Fitting a nanobody to an acidic patch on a BlaI/MecI/CopY family regulator

How do you bind a surface crowded with carboxylates? Aspartate and glutamate are costly to pull out of water, so a binder has to give them polar partners or leave them exposed while it grips the nonpolar groups and backbone nearby. That is the problem at this site, a loop and the surrounding helices of a BlaI/MecI/CopY family transcriptional regulator from Bacillota. All structures and changes in binding described here come from computation, not experiment.

Target sequence: MKFPETERKVMEAIWDDGIVDENGEITAKRLSDYLSQKYGWTNATSYVYFRRLLEKGAIARRYPNYTIKALIKKEDLIKPIIDSLITDTCKGSVIKLFCAFLDNDNLTQKDIDVMKDLLGDYKPKAKNKKHKKETEK

Starting nanobody: QVQLVESGGGLVQAGGSLRLSCTASGRTSSIYSMAWFRQAPGKEREFLATVRWSGGSTYYMDSVKGRFTISRDKGKNTVYLQMDSLKPEDTAVYYCTAKRSFYDGLPYWGQGTQVTVSS

The two are predicted to dock like this:
């Protein structure tokens, strides 16, 4: 699925900006008001983008308050690219890709801290029945 | 993995000020943004303001712009909401939220703090 930059900005607001509620939802009015403040769009312009994203199946609208929820995840746009790198370049080796990434001279200590934190929370997808941790005794 | 604790709520007269605080603990090094919401009795939760954790850029809804200020102190893992020129319609439970940058899940939420503005 491909988005013009303006539609991508709508999706990024929903995904990243922390403006959705505990169910991942926001009313079209509040989303439009937010985008108007952030990008200077009219409310009418934002509703055109919402209609286009609805037609593409990227968002859903729930009644009665025209509540918007993202139907696609940010990961779903990136995943085919990553899968191709693993399969074609790294010959199916996730570890080989990770090692190549770690050879990046532009990594900062902040980047490493974020990576460690993410790995500490990570749980493999269900088809991986076992993940092993270092055992100390 | 992120726990959020709000403080600073209370009773204040119209025209007064309050400063809310929200301290994050746990896996705080991956926080991407923090935000404030509120919910008045009988109304839906309302987004108010957000701050990007790394760069500190902020965005405000028009209803609070100019009266409320969001800020953060990365060293204390704390986000603040300075609320000035308070009105009775600002009476609500105020919630702090945090969004992690690589986690495709819902935001983390605090328990909320009550703000009551009397006329």
């Amino acid at each position: 699925m491909k988005f013009p930059e303006t539609e991508r900005k709508v999706m990024e607001a929903i995904w990243d900006d922390g403006i959705v509620d505990e169910n991942g939802e926001i009313t079209a009015k509040r989303l439009s008001d937010y985008l108007s403040q952030k990008y200077g769009w009219t409310n009418a312009t934002s509703y055109v983008y919402f209609r286009r994203l609805l037609e593409k199946g990227a968002i859903a609208r729930r009644y009665p308050n025209y509540t918007i929820k993202a139907l696609i995840k940010k990961e779903d746009l990136i995943k085919p690219i990553i899968d191709s790198l693993i399969t074609d370049t790294c010959k199916g080796s996730v570890i080989k890709l990770f090692c190549a990434f770690l050879d990046n001279d532009n990594l900062t200590q902040k980047d490493i801290d974020v990576m460690k934190d993410l790995l500490g929370d990570y749980k493999p997808k269900a088809k991986n029945k076992k993940h092993k941790k270092e055992t100390e005794k | 993995q992120v726990q959020l604790v709000e403080s600073g709520g209370g009773l204040v007269q119209a025209g007064g000020s309050l400063r809310l605080s929200c301290t994050a603990s746990g896996r705080t090094s991956s926080i991407y943004s923090m935000a404030w919401f509120r919910q008045a009795p009988g109304k839906e939760r309302e987004f108010l303001a957000t701050v990007r954790w790394s760069g500190g850029s902020t965005y405000y809804m028009d209803s609070v712009k100019g009266r409320f200020t969001i800020s953060r102190d990365k060293g204390k893992n704390t986000v603040y909401l300075q609320m000035d020129s308070l009105k009775p319609e600002d009476t609500a439970v105020y919630y702090c939220t945090a969004k992690r940058s690589f986690y495709d899940g819902l935001p983390y939420w605090g328990q909320g703090t009550q703000v009551t503005v009397s006329s």

Numbering is sequential along each chain, with no antibody scheme applied. Mutations are always in the nanobody, and each design is built from and compared with the best so far, the incumbent. The first incumbent is the starting nanobody, which has no reliable binding pose.

Design 1. Threonine 50 goes to phenylalanine and tyrosine 59 to glutamine, both in CDR2. Neither old residue has contacts we can trust. The design ranks worse and is dropped. Its placement is also uncertain, so there is no structural explanation to offer.

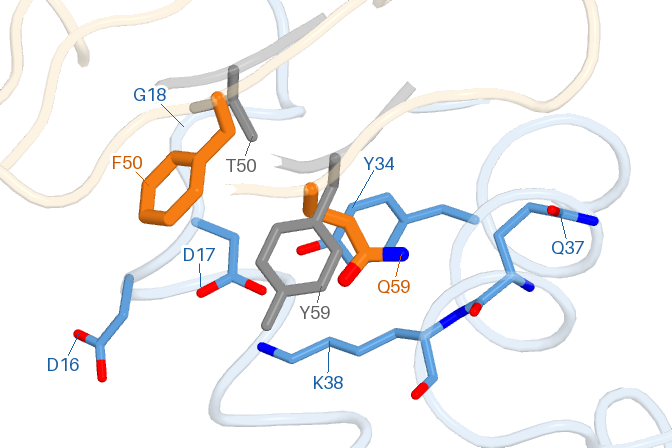
Threonine 50 to phenylalanine and tyrosine 59 to glutamine near target Asp17, Tyr34 and Lys38, with old side chains gray, new ones orange and target residues blue. In every panel, a dashed line is a polar contact in that particular model; the description keeps to bonds found in a majority of the models.

Design 2. Tyrosine 59 changes to lysine and, in CDR3, arginine 100 to histidine, again with no known contacts to start from. Predicted binding is reduced, and the starting nanobody stays. The pose remains unresolved, leaving the cause open.

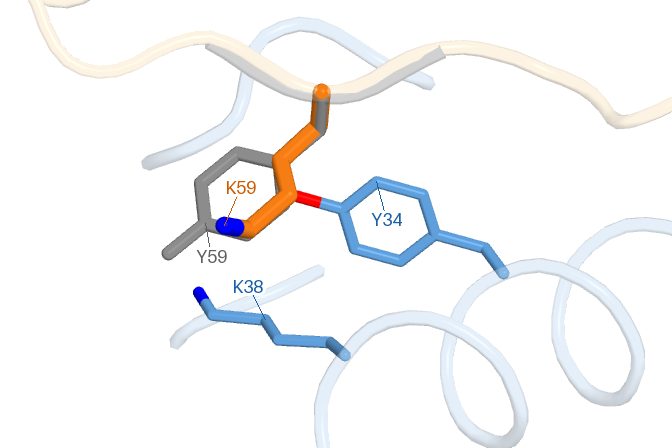
Tyrosine 59 to lysine beside target Tyr34 and Lys38, with the old binder laid onto the new pose.

Design 3. Arginine 52 in CDR2 becomes isoleucine and lysine 99 in CDR3 becomes serine; neither has a defined partner. This ranks far better and becomes the incumbent. A credible pose appears, with Ile52 against target Asp17 and Ser99 grazing Asp16 and Gly18. Removing two positive charges is a surprising way to suit an acidic site. Perhaps shorter side chains let the target loop settle closer, though either mutation could be responsible.

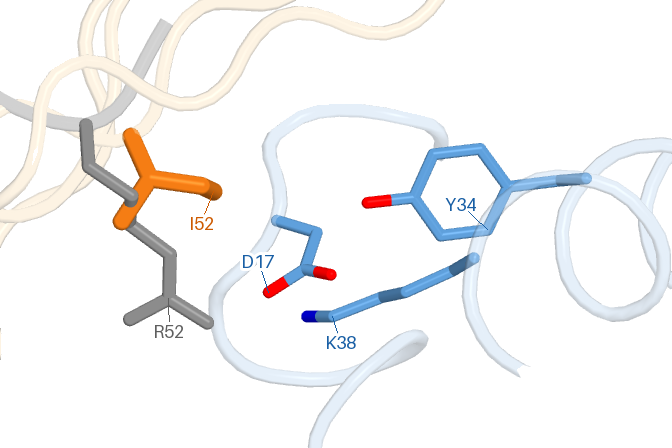
Arginine 52 to isoleucine, with target Asp17, Tyr34 and Lys38.

Design 4. The mutations are serine 30 to arginine in CDR1, isoleucine 52 to valine and tyrosine 59 to histidine. Ser30 hydrogen-bonds through its backbone to target Asp117, Ile52 touches Asp17, and Tyr59 lies against Tyr34, Gln37 and Lys38. The modelled interface deteriorates sharply, so design 3 stays. No dependable pose survives. Smaller side chains at 52 and 59 may give up useful packing, but the three effects cannot be separated.

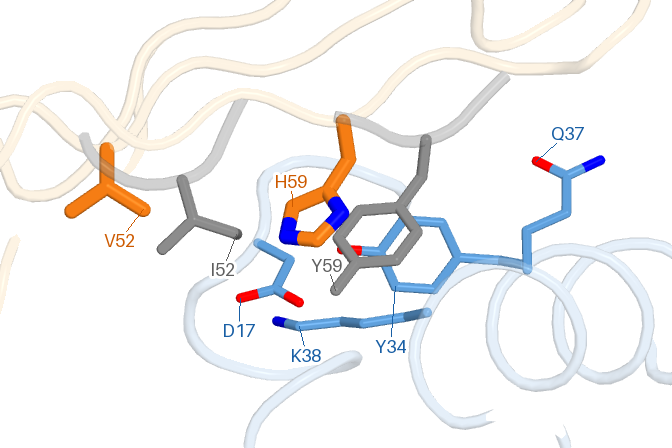
Isoleucine 52 to valine and tyrosine 59 to histidine, with target Asp17, Tyr34, Gln37 and Lys38.

Design 5. In CDR1, tyrosine 32 goes to asparagine and alanine 35 to glycine. Tyr32 rests on target Asp16, while Ala35 just brushes Gly18. Predicted binding is essentially unchanged, and the pair is not kept. Asn32 retains the Asp16 contact and adds a hydrogen bond to its backbone, but Gly35 has no steady partner and the nanobody's Thr50 leaves target Tyr34. Gains and losses may cancel.

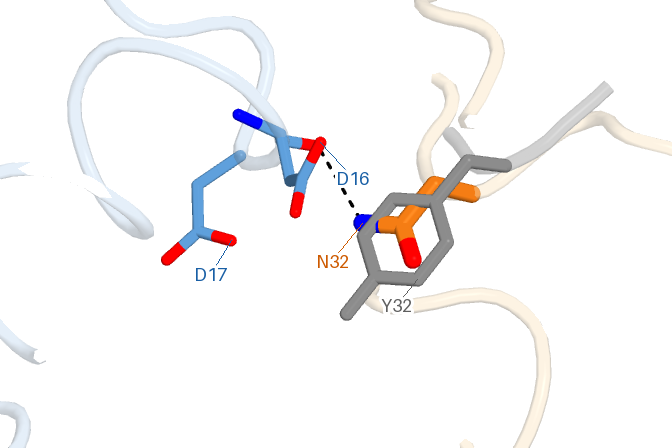
Tyrosine 32 to asparagine beside target Asp16 and Asp17.

Design 6. Serine 33 in CDR1 becomes phenylalanine and tyrosine 103 in CDR3 becomes lysine. Ser33 hydrogen-bonds to the backbone of target Asp16 and touches Asp17; Tyr103 leans on Leu118. The design ranks far worse and is discarded, with no convincing pose. Phenylalanine cannot supply serine's side-chain hydrogen bond, and lysine brings charge to a nonpolar contact, so either could be costly.

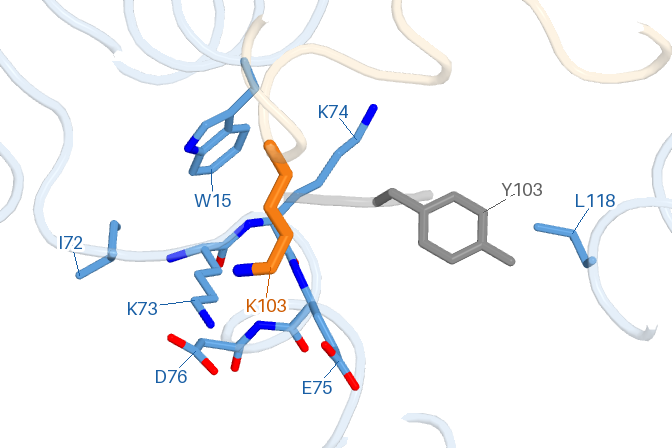
Tyrosine 103 to lysine, laid onto the earlier design's pose, with target Trp15, Lys74, Glu75 and Leu118.

Design 7. Tyrosine 32 changes to glutamine and glycine 105 in CDR3 to asparagine. Tyr32 contacts target Asp16, and Gly105 has no consistent partner. The modelled interface improves, making this the incumbent. Gln32 stays on Asp16 and Asn105 reaches target Lys73. The nanobody's Ala35 and Phe102 also settle against Gly18 and Ile78 respectively, although Thr50 loses Tyr34. The benefit may come from broader CDR3 contact, and together with design 5 it suggests that position 32 needs no aromatic ring.

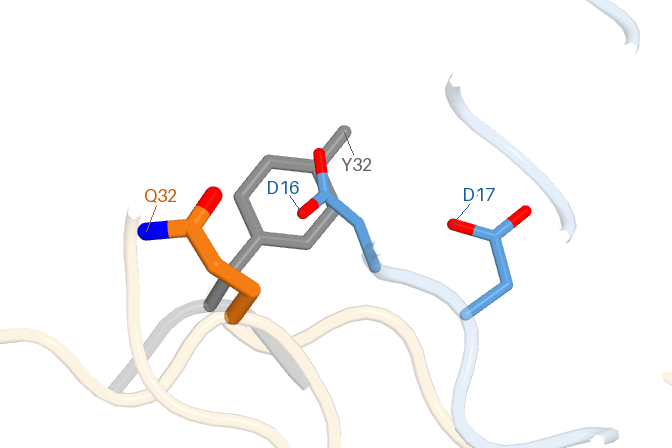
Tyrosine 32 to glutamine beside target Asp16 and Asp17.

Design 8. Serine 33 goes to glycine and tyrosine 59 to phenylalanine. Ser33 now hydrogen-bonds to the backbones of target Asp16 and Gly18, and Tyr59 still covers Tyr34, Gln37 and Lys38. Predicted binding is greatly reduced, so design 7 stands. The pose becomes unreliable. Each mutation removes a hydroxyl, and Ser33's hydrogen bonds make it the more obvious suspect, without clearing position 59.

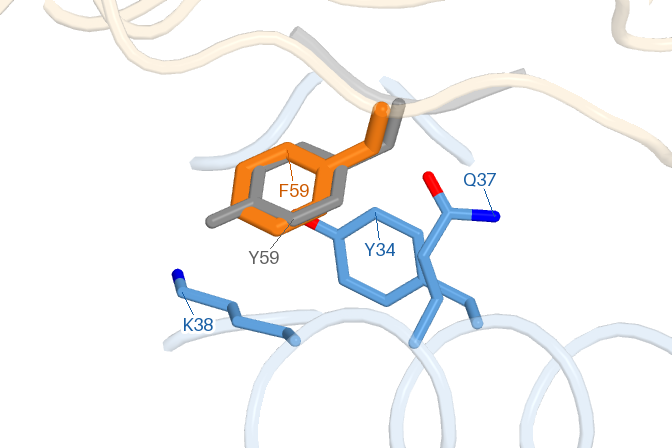
Tyrosine 59 to phenylalanine, with target Tyr34, Gln37 and Lys38.

Design 9. Serine 30 becomes arginine and leucine 106 in CDR3 becomes serine. Both old residues make only glancing contact, Ser30 with target Val114 and Asp117, Leu106 with Glu22, Asn23 and Gly24. This ranks worse and is set aside. Neither replacement finds a steady partner. The nanobody's Asn105 gains a hydrogen bond to the backbone of target Lys74, but its Arg27 leaves Gly120 and its Tyr60 loses a backbone hydrogen bond to Gln37. Those indirect losses may explain the drop. A nearby aspartate evidently does not guarantee arginine a salt bridge.

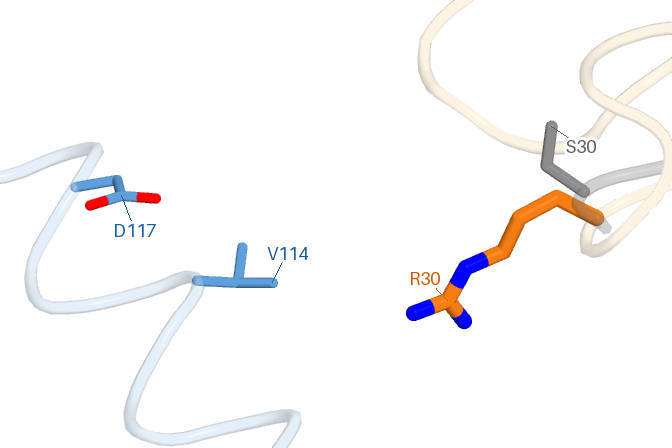
Serine 30 to arginine near target Val114 and Asp117.

Design 10. In CDR3, arginine 100 goes to leucine, serine 101 to glycine and proline 107 to lysine. Arg100 forms a salt bridge with target Asp121, Ser101 skims Lys74, and Pro107 sits against Val20. Predicted binding is improved, and this design takes over as incumbent. Leu100 has no steady contact, but the Gly101 backbone hydrogen-bonds to target Lys74 and Lys107 bonds to the backbone of Val20. The nanobody also gains hydrogen bonds from Tyr103 to the Glu75 backbone and from Arg27 to the Asp117 backbone, plus contact between Ser29 and Val114, while Phe102 leaves Ile78. Plausibly the loop relaxes into a shape whose hydrogen bonds outweigh the lost salt bridge, though no single mutation can be credited.

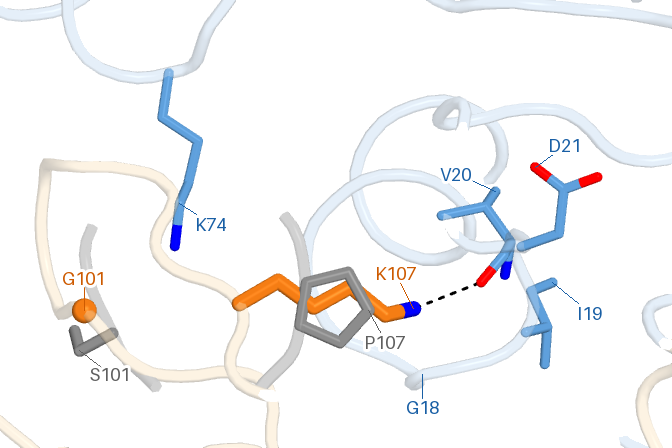
Serine 101 to glycine and proline 107 to lysine, with target Ile19, Val20, Asp21 and Lys74.

Design 11. Aspartate 104 changes to glutamate and asparagine 105 to tyrosine. The Asp104 backbone hydrogen-bonds to target Lys74, and Asn105 now lies against Trp15. The modelled interface deteriorates badly, and the incumbent holds. The variant cannot be placed with confidence. Both side chains grow, which may crowd a closely fitted stretch of CDR3.

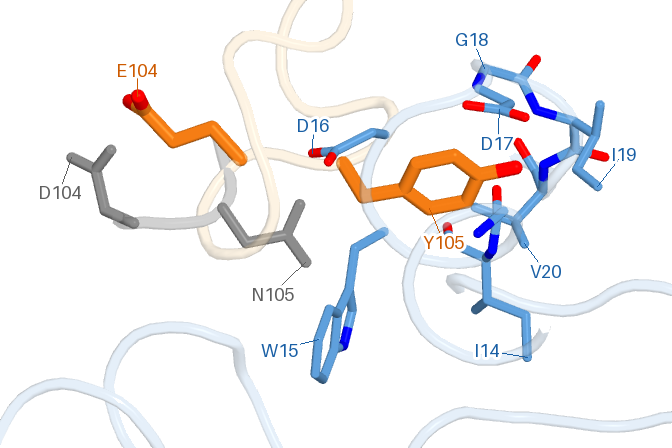
Aspartate 104 to glutamate and asparagine 105 to tyrosine, laid onto the earlier design's pose, with target Trp15 and neighbouring residues from Ala13 to Val20.

Design 12. Serine 99 becomes threonine and tyrosine 103 becomes tryptophan. Ser99 touches target Asp16, while Tyr103 pairs its backbone with that of Glu75 and rests on Ile78. The ranking is about level, so neither is carried forward. Both replacements preserve those contacts, Trp103 extends to target Ile82, and the nanobody's Thr50 regains Tyr34. However, its Arg27 loses a salt bridge to Asp121 and its Asp104 loses the bond to Lys74, which may offset the extra packing.

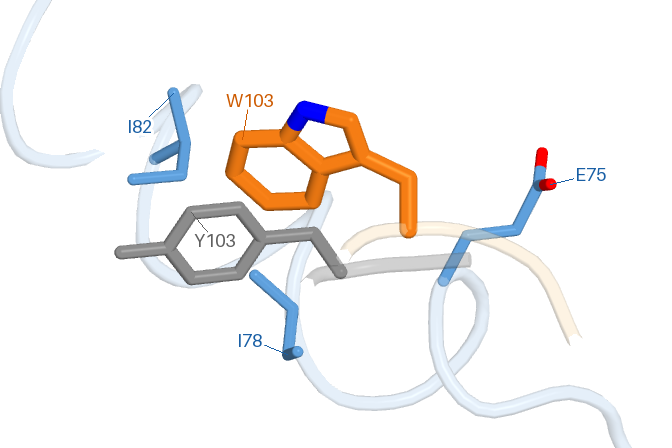
Tyrosine 103 to tryptophan, with target Glu75, Ile78 and Ile82.

Design 13. The mutations are alanine 35 to valine, tyrosine 59 to phenylalanine and glycine 101 to serine. Ala35 meets target Gly18, Tyr59 spans Tyr34, Gln37 and Lys38, and Gly101 bonds to Lys74. The design ranks far worse and is not kept. No trustworthy pose remains. Valine may be too bulky against Gly18, but this is also another drop involving Phe59, and the serine could disturb CDR3.

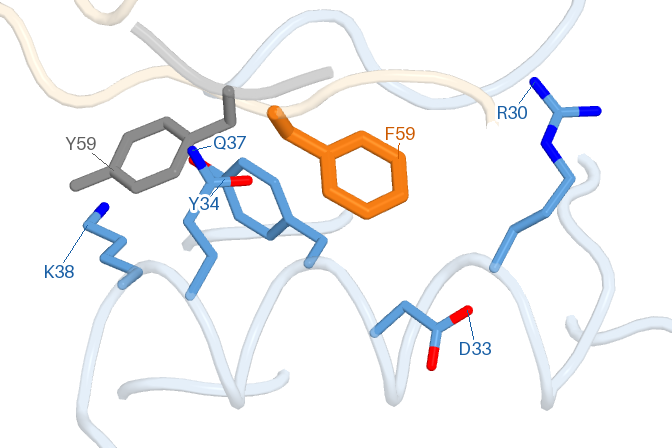
Tyrosine 59 to phenylalanine, with target Arg30, Asp33, Tyr34, Gln37 and Lys38.

Design 14. Serine 33 goes to arginine and lysine 107 to leucine. Both old residues hydrogen-bond to target backbone, Ser33 at Asp16 and Gly18, Lys107 at Val20. Predicted binding is much reduced, leaving the incumbent in place. The pose is no longer dependable. Arginine is probably too long to stand in for serine despite the adjacent acids, and leucine has no side-chain donor.

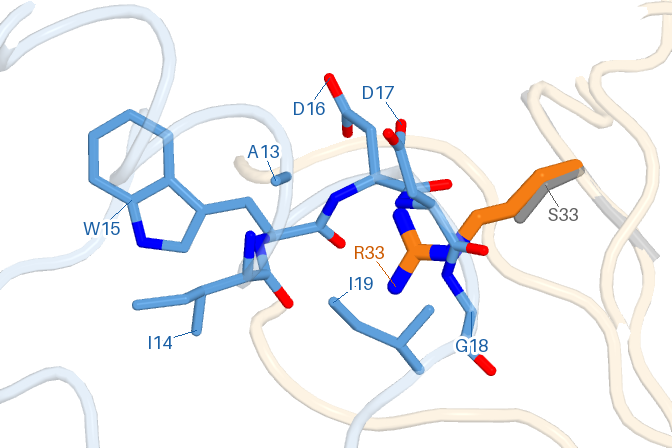
Serine 33 to arginine, laid onto the earlier design's pose, with target Asp16, Asp17 and Gly18 among the residues drawn.

Design 15. Serine 99 changes to tryptophan and lysine 107 to glutamine, replacing residues that touch target Asp16 and bond to Val20 respectively. This ranks far worse, lacks a reliable pose and is dropped. Limited room at 99 would fit the pattern, since serine and threonine are accommodated while designs with lysine or tryptophan never settle. Losing the charge at 107 could also matter.

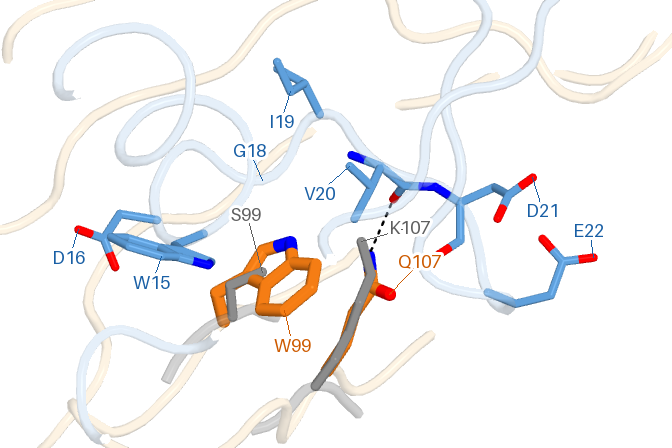
Serine 99 to tryptophan and lysine 107 to glutamine, with target Trp15, Asp16, Val20, Asp21 and Glu22.

Design 16. Serine 29 in CDR1 becomes aspartate and tyrosine 59 becomes methionine. Ser29 contacts target Val114, and Tyr59 lies across Tyr34, Gln37 and Lys38. The modelled interface deteriorates severely, so the incumbent stays. With the pose uncertain, I can only suggest that a carboxylate is unwelcome beside Val114 and the acidic helix, or that methionine poorly replaces a flat ring.

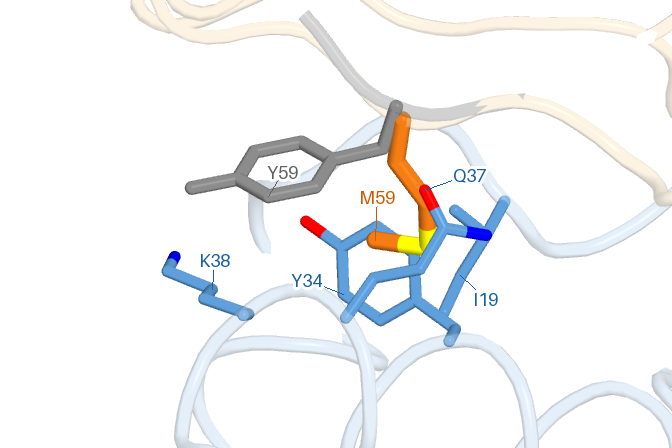
Tyrosine 59 to methionine, laid onto the earlier design's pose, with target Ile19, Tyr34, Gln37 and Lys38.

The best overall is design 10, which ranks far better than the start and has a confidently predicted interface. It carries Gln32, Ile52, Ser99, Leu100, Gly101, Asn105 and Lys107.

Final nanobody: QVQLVESGGGLVQAGGSLRLSCTASGRTSSIQSMAWFRQAPGKEREFLATVIWSGGSTYYMDSVKGRFTISRDKGKNTVYLQMDSLKPEDTAVYYCTASLGFYDNLKYWGQGTQVTVSS

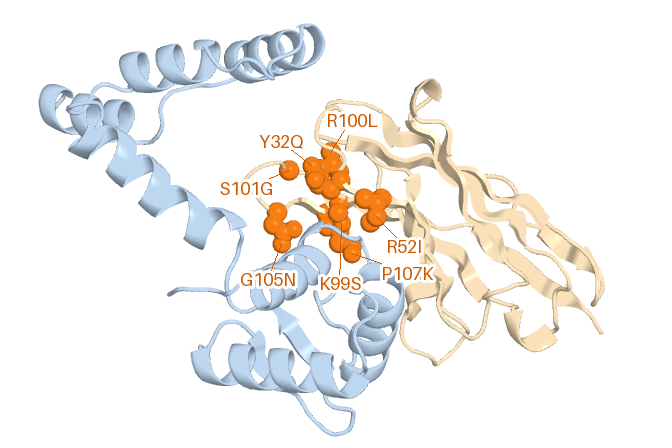
The final complex, with the target pale blue, the binder pale orange and side chains that differ from the start as orange spheres.

So what does this target want? The predictions favor a close fit around its Asp16 to Glu22 stretch, with hydrogen bonds to the backbone. On the nanobody, that means serine at 33, a donor such as lysine at 107, small residues at 35 and 99, and isoleucine at 52; an amide serves at 32. Framework Phe37, Phe47 and Trp109, never varied here, cover target Ile19 to Glu22.

Around that core, the predictions favor Tyr59 against the target's Tyr34 helix, Asn105 against Trp15, and an aromatic at 103 against Ile78, with the backbone at 101, 103 and 104 engaging target Lys74 and Glu75. The salt bridges come from the edges, where nanobody Arg27 meets Asp117 and Asp121 and Arg45 meets Glu22.

Avoid bulk at 33 and 99, enlarging 104 and 105 together, and adding positive charge merely because an acid is near. Be wary of replacing Ser33, Tyr59 or Lys107, since every design that does so ranks worse. Those mutations always come with others, however, so each individual preference remains an inference.